Mutating a minibinder against a RiboL-PSP-HEPN domain-containing protein

The target is a RiboL-PSP-HEPN domain-containing protein.

Target sequence: MNNISTLANKIRDYVFLNYKQVYKNKCKNSPDEWNRYCVSIDTLGDTVEALIHFESKGLGNNDEEKYIKLYGVLQAVFLQQDSIISLYEIFVDKFENISLNIDDWKEIRELRNLTVGHPIEMKRAGATKRCFINRQSITSQCFQLMIWNKSKNKDEFEDIDFEKLYSNYKKEATAILEQIYSTLTT

Starting minibinder: MSRKMKDLFRKLMYLPPRVQDGDEEVSKKIQKIIDEMEELLKDAKDDDDLSEDDIKLVRKVIKKVKEDM

Co-folded model of the target and the binder:
Amino acid sequence: MNNISTLANKIRDYVFLNYKQVYKNKCKNSPDEWNRYCVSIDTLGDTVEALIHFESKGLGNNDEEKYIKLYGVLQAVFLQQDSIISLYEIFVDKFENISLNIDDWKEIRELRNLTVGHPIEMKRAGATKRCFINRQSITSQCFQLMIWNKSKNKDEFEDIDFEKLYSNYKKEATAILEQIYSTLTT
Amino acid sequence: MSRKMKDLFRKLMYLPPRVQDGDEEVSKKIQKIIDEMEELLKDAKDDDDLSEDDIKLVRKVIKKVKEDM
Repeated sequence: MNNISTLANKIRDYVFLNYKQVYKNKCKNSPDEWNRYCVSIDTLGDTVEALIHFESKGLGNNDEEKYIKLYGVLQAVFLQQDSIISLYEIFVDKFENISLNIDDWKEIRELRNLTVGHPIEMKRAGATKRCFINRQSITSQCFQLMIWNKSKNKDEFEDIDFEKLYSNYKKEATAILEQIYSTLTT
Repeated sequence: MSRKMKDLFRKLMYLPPRVQDGDEEVSKKIQKIIDEMEELLKDAKDDDDLSEDDIKLVRKVIKKVKEDM
């Protein structure tokens, strides 16, 4: 998360020192666009702090604490993704194709959608699924999903390599933020 | 950067472009935030929470905002 933190600070500092030009040229003299920038950079910074805390302290010491904190991590990544998309739209261009073309970005986001967003009923490709996290399986590196497959009338278990998903997300987020900063400063 | 200075930076970030709209209330809010930042800088003796780079950034930001008021 340190690379994302550094880039977030570099973007914030540049915009702050050049705010008249940025407001005019990137926010089109729109108070709404400027507010969207401010909320986005603040959300990025706050989620960086939360995820640094997760990387340093893990998910706690008991199943209940791990459960609530894992939801917190998944939601923090989701909010961070939304903030980065918003910054991309403001400084680079419409984000219409970026979410469709970034597999590692979509994987961790879909995991949040299945677990935090719509776990009791999720329609994907016309199929109904119910999904929840096996609390007893949770570590900082991995956990198990329990999935009800309606078409088979059967429970399925999926092992999630969260360390890999999270690492891959951070590489993609870093690359996008590097592009945002490069576009902003040229 | 100290927690208090970081809070002031966040609040300040929302305001300076809106001064161009002639909003006197926004100008008063900006001046109050700048006064608080300058007070923190006066007390930034060898404070462990404020690095030399942080002090330089804060002074540049204050200067830039004051020039635009």

Nothing here has been tested at the bench: all structures and effects on binding are computed.

Step 1 puts glutamate in place of Pro17, in the binder's first helix, and predicted affinity is essentially unchanged. The proline rests against the target's Tyr19, Tyr23 and Trp34, whereas the glutamate finds no lasting partner. Binder Pro16 also leaves target Tyr19, and binder Leu57 leaves target Leu17. The contacts do not explain why these losses cost so little. The starting design remains the template, the best design so far, on which the next mutation is made.

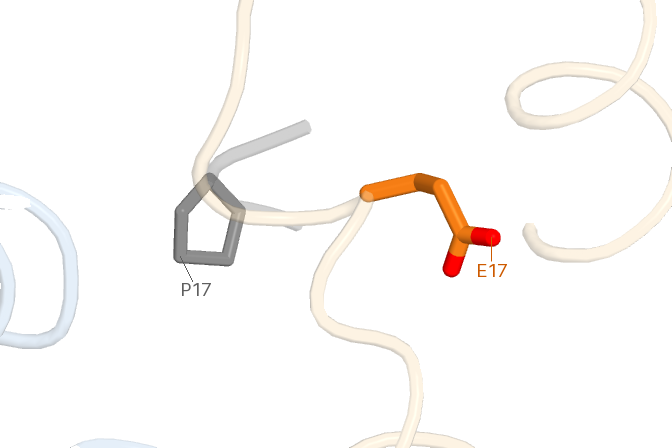
Glutamate (orange) in place of Pro17 (gray), with the old binder laid onto the new pose; target residues, blue in close-ups, are too distant to be drawn here. The close-ups each come from a single predicted structure, whose polar contacts are dashed; some don't hold up in repeat predictions, and the text doesn't count them.

Step 2 combines alanine in place of Tyr14, lysine in place of Pro17, alanine in place of Lys60 and tyrosine in place of Val61. Predicted affinity falls steeply. In the template, Tyr14 lies against target Cys38 and hydrogen-bonds to target Asp42, while Val61, in the third helix, touches target Phe16. Alanine cannot make that hydrogen bond, and tyrosine may be too bulky for the valine's space. The variant has no reliable modelled placement, however, so these are only possibilities, and the set is dropped.

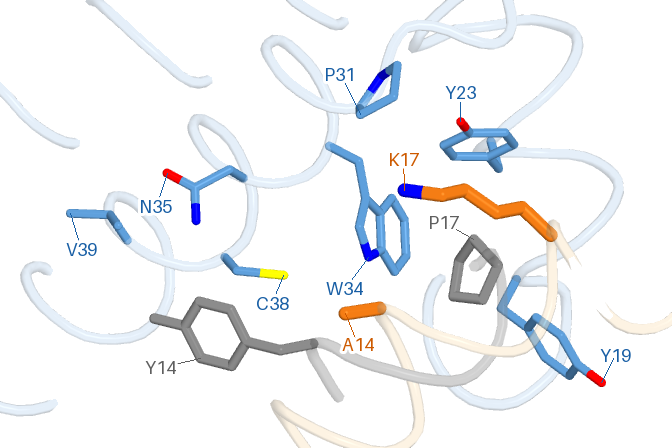
Alanine in place of Tyr14 and lysine in place of Pro17, with target residues including Tyr19, Tyr23, Trp34 and Cys38.

Step 3 tries tyrosine in place of Arg10, isoleucine in place of Met13, leucine in place of Pro17 and methionine in place of Lys60. The variant ranks far worse than the template, which stays. Binder Arg10 forms salt bridges with the target's Asp42 and Asp46, and binder Met13 reaches among the target's Phe16, Cys38 and Ile41. Removing a positive charge from that acidic patch is a plausible cost, but the new complex is too uncertain to read, and no single mutation can be blamed.

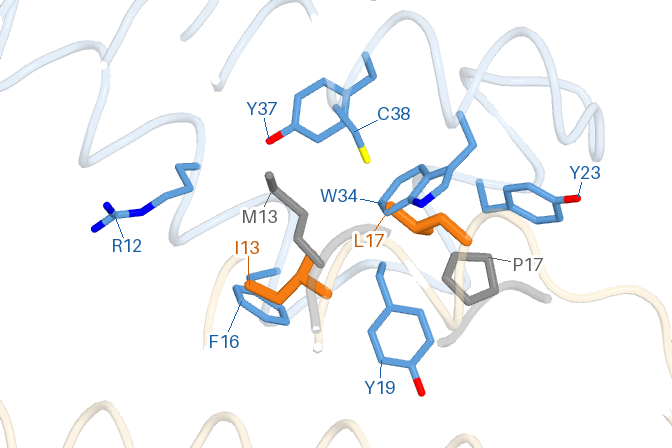
Isoleucine in place of Met13 and leucine in place of Pro17, laid onto the earlier pose, near target Phe16, Tyr19, Tyr23, Trp34 and Cys38.

Step 4 changes the first helix with isoleucine in place of Phe9, asparagine in place of Arg10, valine in place of Leu12 and phenylalanine in place of Met13. Predicted affinity is lower, and nothing is kept. The template's Phe9, Leu12 and Met13 all gather around target Phe16, so this set reshapes a hydrophobic cluster while also removing the arginine's charge. Either could matter, as could the weaker helix preference of isoleucine and valine. Where the variant sits on the target is unresolved.

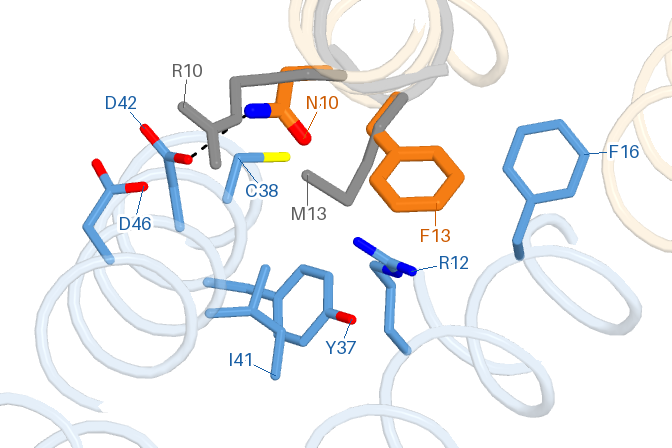
Phenylalanine in place of Met13 and asparagine in place of Arg10, near target Phe16, Cys38, Ile41, Asp42 and Asp46.

Step 5, arginine in place of Lys60, ranks about level with the template. The lysine, in the third helix, only grazes target Leu17, and the arginine settles against it. That added contact apparently offers little, and lysine stays.

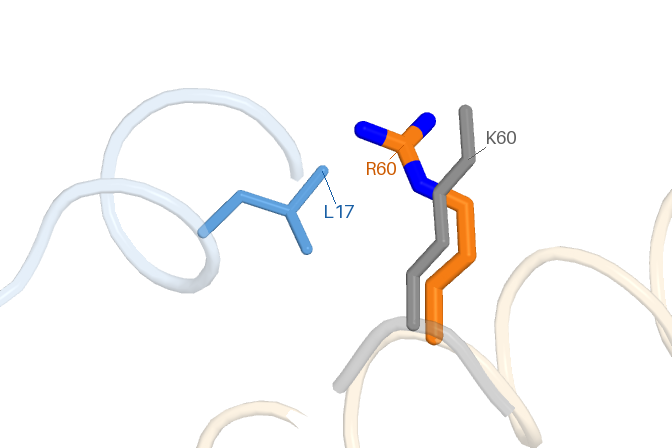
Arginine in place of Lys60, beside target Leu17.

Step 6 introduces alanine in place of Met13, proline in place of Gln20, lysine in place of Gln31 and aspartate in place of Lys56. Predicted affinity holds steady, and the template is unchanged. Ala13 gives up the methionine's contacts with target Cys38 and Ile41, but still touches target Phe16 and keeps the backbone hydrogen bond to target Trp34. Binder Leu12 loses its contact with that phenylalanine, and the other new residues make no persistent target contact. The long methionine side chain seems dispensable, at least in this combination.

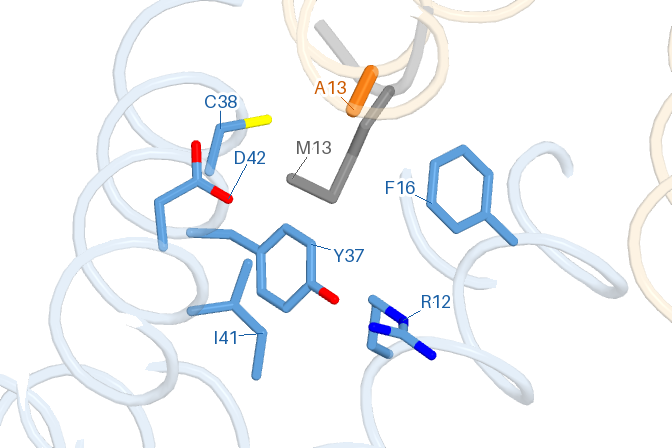
Alanine in place of Met13, with target residues including Phe16, Cys38 and Ile41.

Step 7 puts isoleucine in place of Leu57, with no appreciable change in predicted affinity. Both isomers lie against the target's Asp13 and Leu17, which suggests that this third-helix site tolerates either branching pattern. Binder Lys64 picks up a contact with target Tyr19, but the mutation is not carried forward.

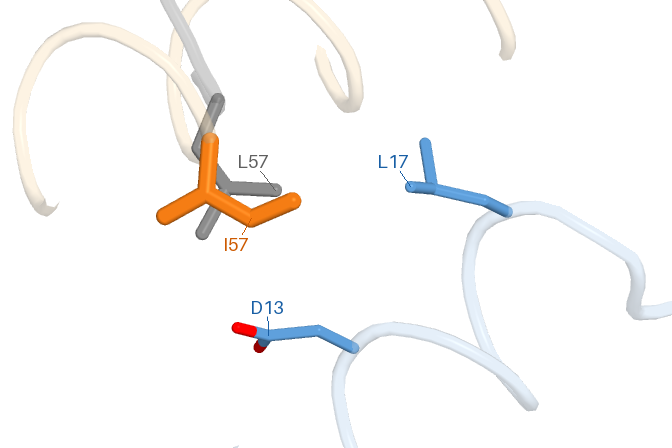
Isoleucine in place of Leu57, beside target Asp13 and Leu17.

Step 8 puts leucine in place of Phe9, and predicted affinity rises. Old and new side chains both meet target Phe16, and the only other difference is that binder Leu12 stops touching it, so the contacts do not account for the gain. Perhaps the smaller, helix-friendly leucine fits more easily against the ring. This variant becomes the template.

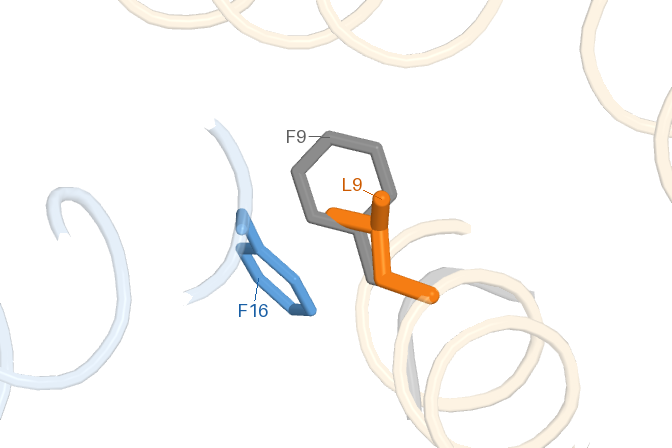
Leucine in place of Phe9, beside target Phe16.

Step 9, arginine in place of Tyr14, is predicted to improve binding. The arginine preserves the contact with target Cys38 and replaces the hydrogen bond to target Asp42 with a salt bridge. It sits one helical turn from binder Arg10, and the added positive charge probably suits the acidic patch they share. Meanwhile binder Met13 shifts from the target's Cys38 and Ile41 to its Tyr19. Arg14 joins Leu9 in the template.

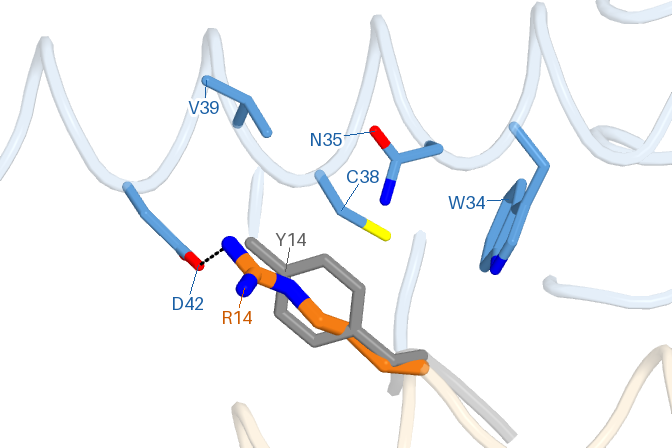
Arginine in place of Tyr14, with target Trp34, Asn35, Cys38, Val39 and Asp42.

Step 10 brings methionine in place of Arg3, arginine in place of Met13, aspartate in place of Pro16 and glutamate in place of Pro17. Predicted affinity is much lower, and the set is discarded. In the template, Met13, Pro16 and Pro17 cover an aromatic surface formed by the target's Phe16, Tyr19, Tyr23 and Trp34. Burying charged groups there would probably be costly, since they must shed water. Glutamate at 17 alone is tolerated in step 1, which points toward the other mutations or the combination, though no dependable bound structure is available to check this.

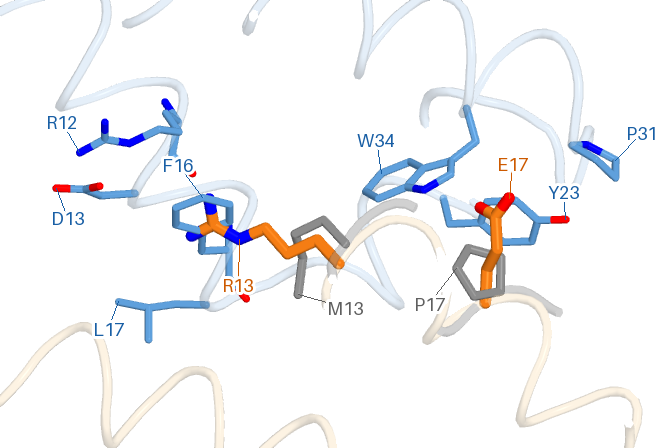
Arginine in place of Met13 and glutamate in place of Pro17, laid onto the earlier pose, near target Arg12, Phe16, Tyr23 and Trp34.

Step 11 brings alanine in place of Met13, isoleucine in place of Pro16, glutamate in place of Asp21 and proline in place of Glu24. Predicted affinity rises sharply. Ile16 keeps the proline's contact with target Tyr19 and also reaches target Trp34. Ala13 lets go of that tyrosine but retains target Phe16 and the backbone hydrogen bond to the tryptophan. Glu21, in a loop, and Pro24, in the second helix, have no stable target partner. Elsewhere, binder Leu12 returns to target Phe16, and binder Lys64 moves from target Leu17 to Tyr19, near the like charge of target Lys20. The binder's Lys60 and Val65 lose target Leu17 and Tyr19, respectively.

A larger hydrophobic residue on the aromatic surface is an appealing explanation, especially as the step 6 set containing Ala13 brings no gain. Still, Ile16 is never tested alone, and the other mutations may make room for it or affect the fold. All four enter the template.

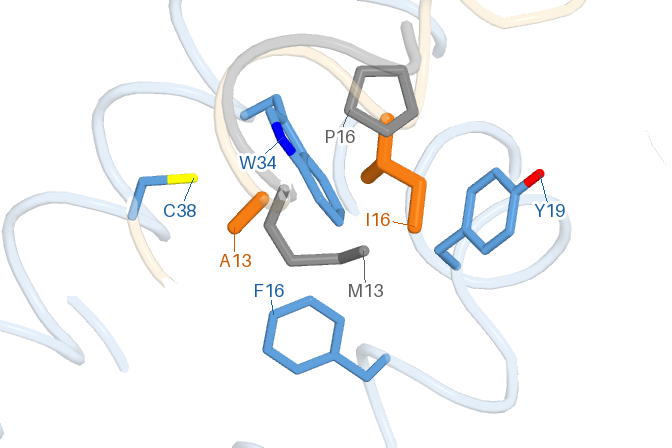
Alanine in place of Met13 and isoleucine in place of Pro16, with target Phe16, Tyr19, Trp34 and Cys38.

Step 12 tries phenylalanine in place of Leu57 and ranks much the same as the template. The ring keeps the leucine's contacts with target Asp13 and Leu17 and adds target Phe16, while binder Asp68 no longer leans on target Tyr19. The gain and loss may offset each other, and the template keeps its leucine.

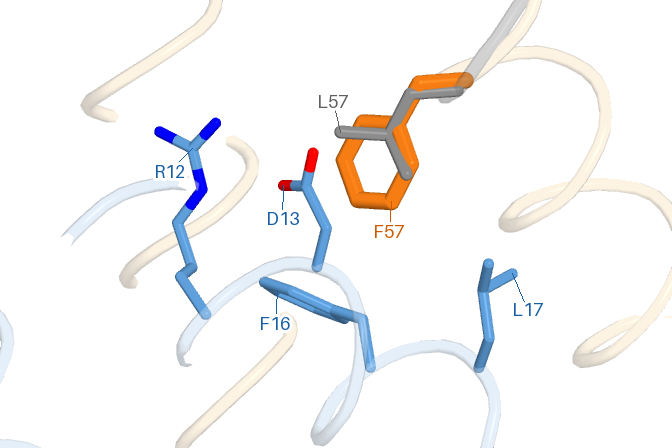
Phenylalanine in place of Leu57, with target Arg12, Asp13, Phe16 and Leu17.

Step 13 has lysine in place of Leu9, tyrosine in place of Arg10, valine in place of Leu12 and alanine in place of Pro17. Together they are predicted to impair binding severely. Tyr10 hydrogen-bonds to target Arg12 and lies against it and target Asp42, but the salt bridges to the target's Asp42 and Asp46 are gone. Lys9 still meets target Phe16, now bringing a charge to a hydrophobic spot, while Val12 and Ala17 keep their predecessors' partners. Binder Arg3 loses a salt bridge to target Glu49, and the binder's Ala13 and Ile16 lose target Phe16 and Trp34, respectively. New third-helix contacts with target Phe16 and Leu17 evidently do not compensate. Lost charge pairing is a likely contributor, though it is not isolated, and the template stands.

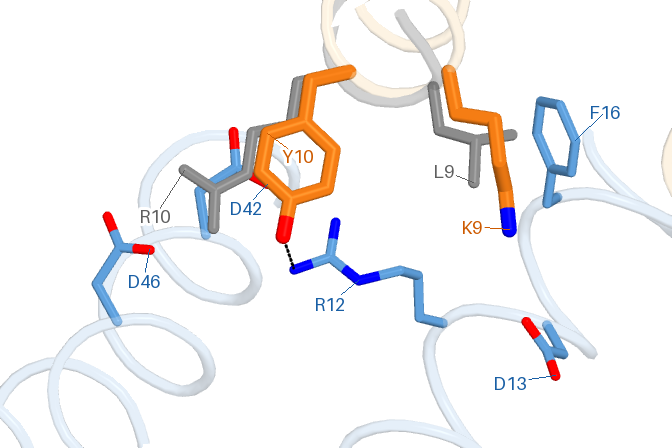
Tyrosine in place of Arg10 and lysine in place of Leu9, with target Arg12, Asp13, Phe16, Asp42 and Asp46.

Step 14 has aspartate in place of Lys6, phenylalanine in place of Arg18, isoleucine in place of Ser27 and phenylalanine in place of Leu57. Predicted affinity is higher. Position 6 trades a salt bridge with target Glu49 for one with target Arg12, which now also lies near the like charge of binder Arg10. Phe18 rests on the target's Tyr23 and Pro31, where the old arginine has no lasting contact. Phe57 again adds target Phe16, and Ile27 stays clear of the target. Binder Ile16 loses target Trp34, and binder Lys64 withdraws from target Tyr19 and Lys20. Since Phe57 alone is neutral on this template, the new salt bridge and the ring at 18 are likelier sources of the gain, but their shares cannot be separated. All four are carried forward.

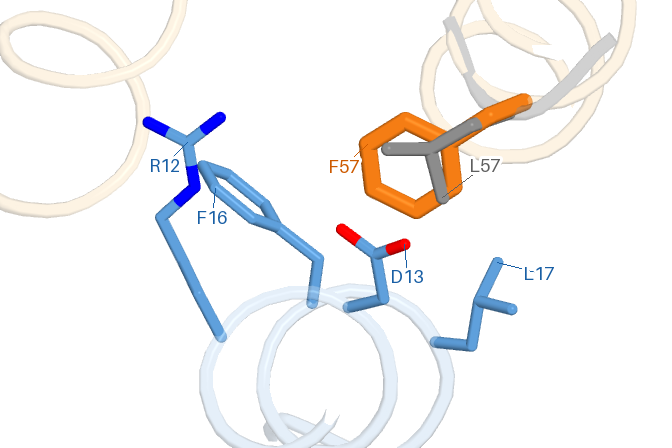
Phenylalanine in place of Leu57, one of this step's mutations, with target Arg12, Asp13, Phe16 and Leu17.

Step 15 combines isoleucine in place of Met1, glutamine in place of Arg3, tyrosine in place of Leu9 and glutamate in place of Lys60. The variant ranks far worse and is set aside. Gln3 merely brushes target Glu49, ending the arginine's salt bridge. Tyr9 contacts the target's Arg12 as well as its Phe16, and binder Ile16 loses a contact with that ring. Glu60 lies against the hydrophobic target Leu17, and Ile1 has no regular partner. The lost charge pair may matter, and a penalty for an aromatic residue at 9 would agree with step 8, but neither is tested separately here.

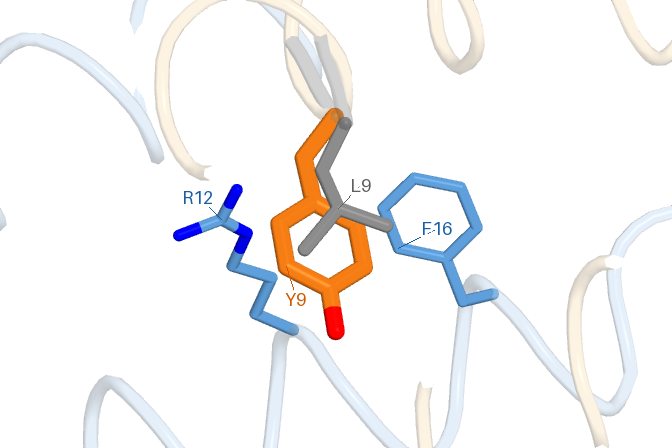
Tyrosine in place of Leu9, beside target Arg12 and Phe16.

The best design overall is the template from step 14, which ranks far better than the start and has a confidently predicted interface. Its new residues are Asp6, Leu9, Ala13, Arg14, Ile16, Phe18, Glu21, Pro24, Ile27 and Phe57.

Final sequence: MSRKMDDLLRKLARLIPFVQEGDPEVIKKIQKIIDEMEELLKDAKDDDDLSEDDIKFVRKVIKKVKEDM

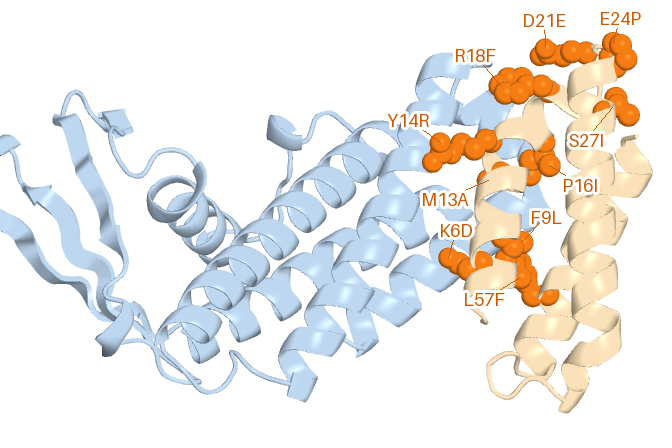
The whole final complex, with the target pale blue, the binder pale orange and the side chains that differ from the start as orange spheres.

The predictions favor a binder whose first helix matches both the target's charges and its aromatic surface. Arginine at binder position 10 pairs with target Asp42 and Asp46, arginine at 14 with Asp42, arginine at 3 with Glu49, and aspartate at 6 with Arg12. Along the aromatic surface, leucine at 9 and a small alanine at 13 meet target Phe16, isoleucine at 16 spans target Phe16 and Tyr19, and proline at 17 and phenylalanine at 18 together cover target Tyr23, Pro31 and Trp34. Leu9 and Arg14 have the clearest support, each having raised predicted affinity alone.

The binder's third helix adds hydrophobic residues at 57, 61 and 65 against the target's Phe16, Leu17 and Tyr19, plus an aspartate at 68 that bonds to target Tyr19 and Lys20. Leucine, isoleucine and phenylalanine serve about equally at 57, so extra contact need not mean higher predicted affinity. The predictions argue against an aromatic ring at 9 and, on the evidence of combined mutations only, against removing the arginines at 3 and 10 or placing charges at 9, 13 and 16.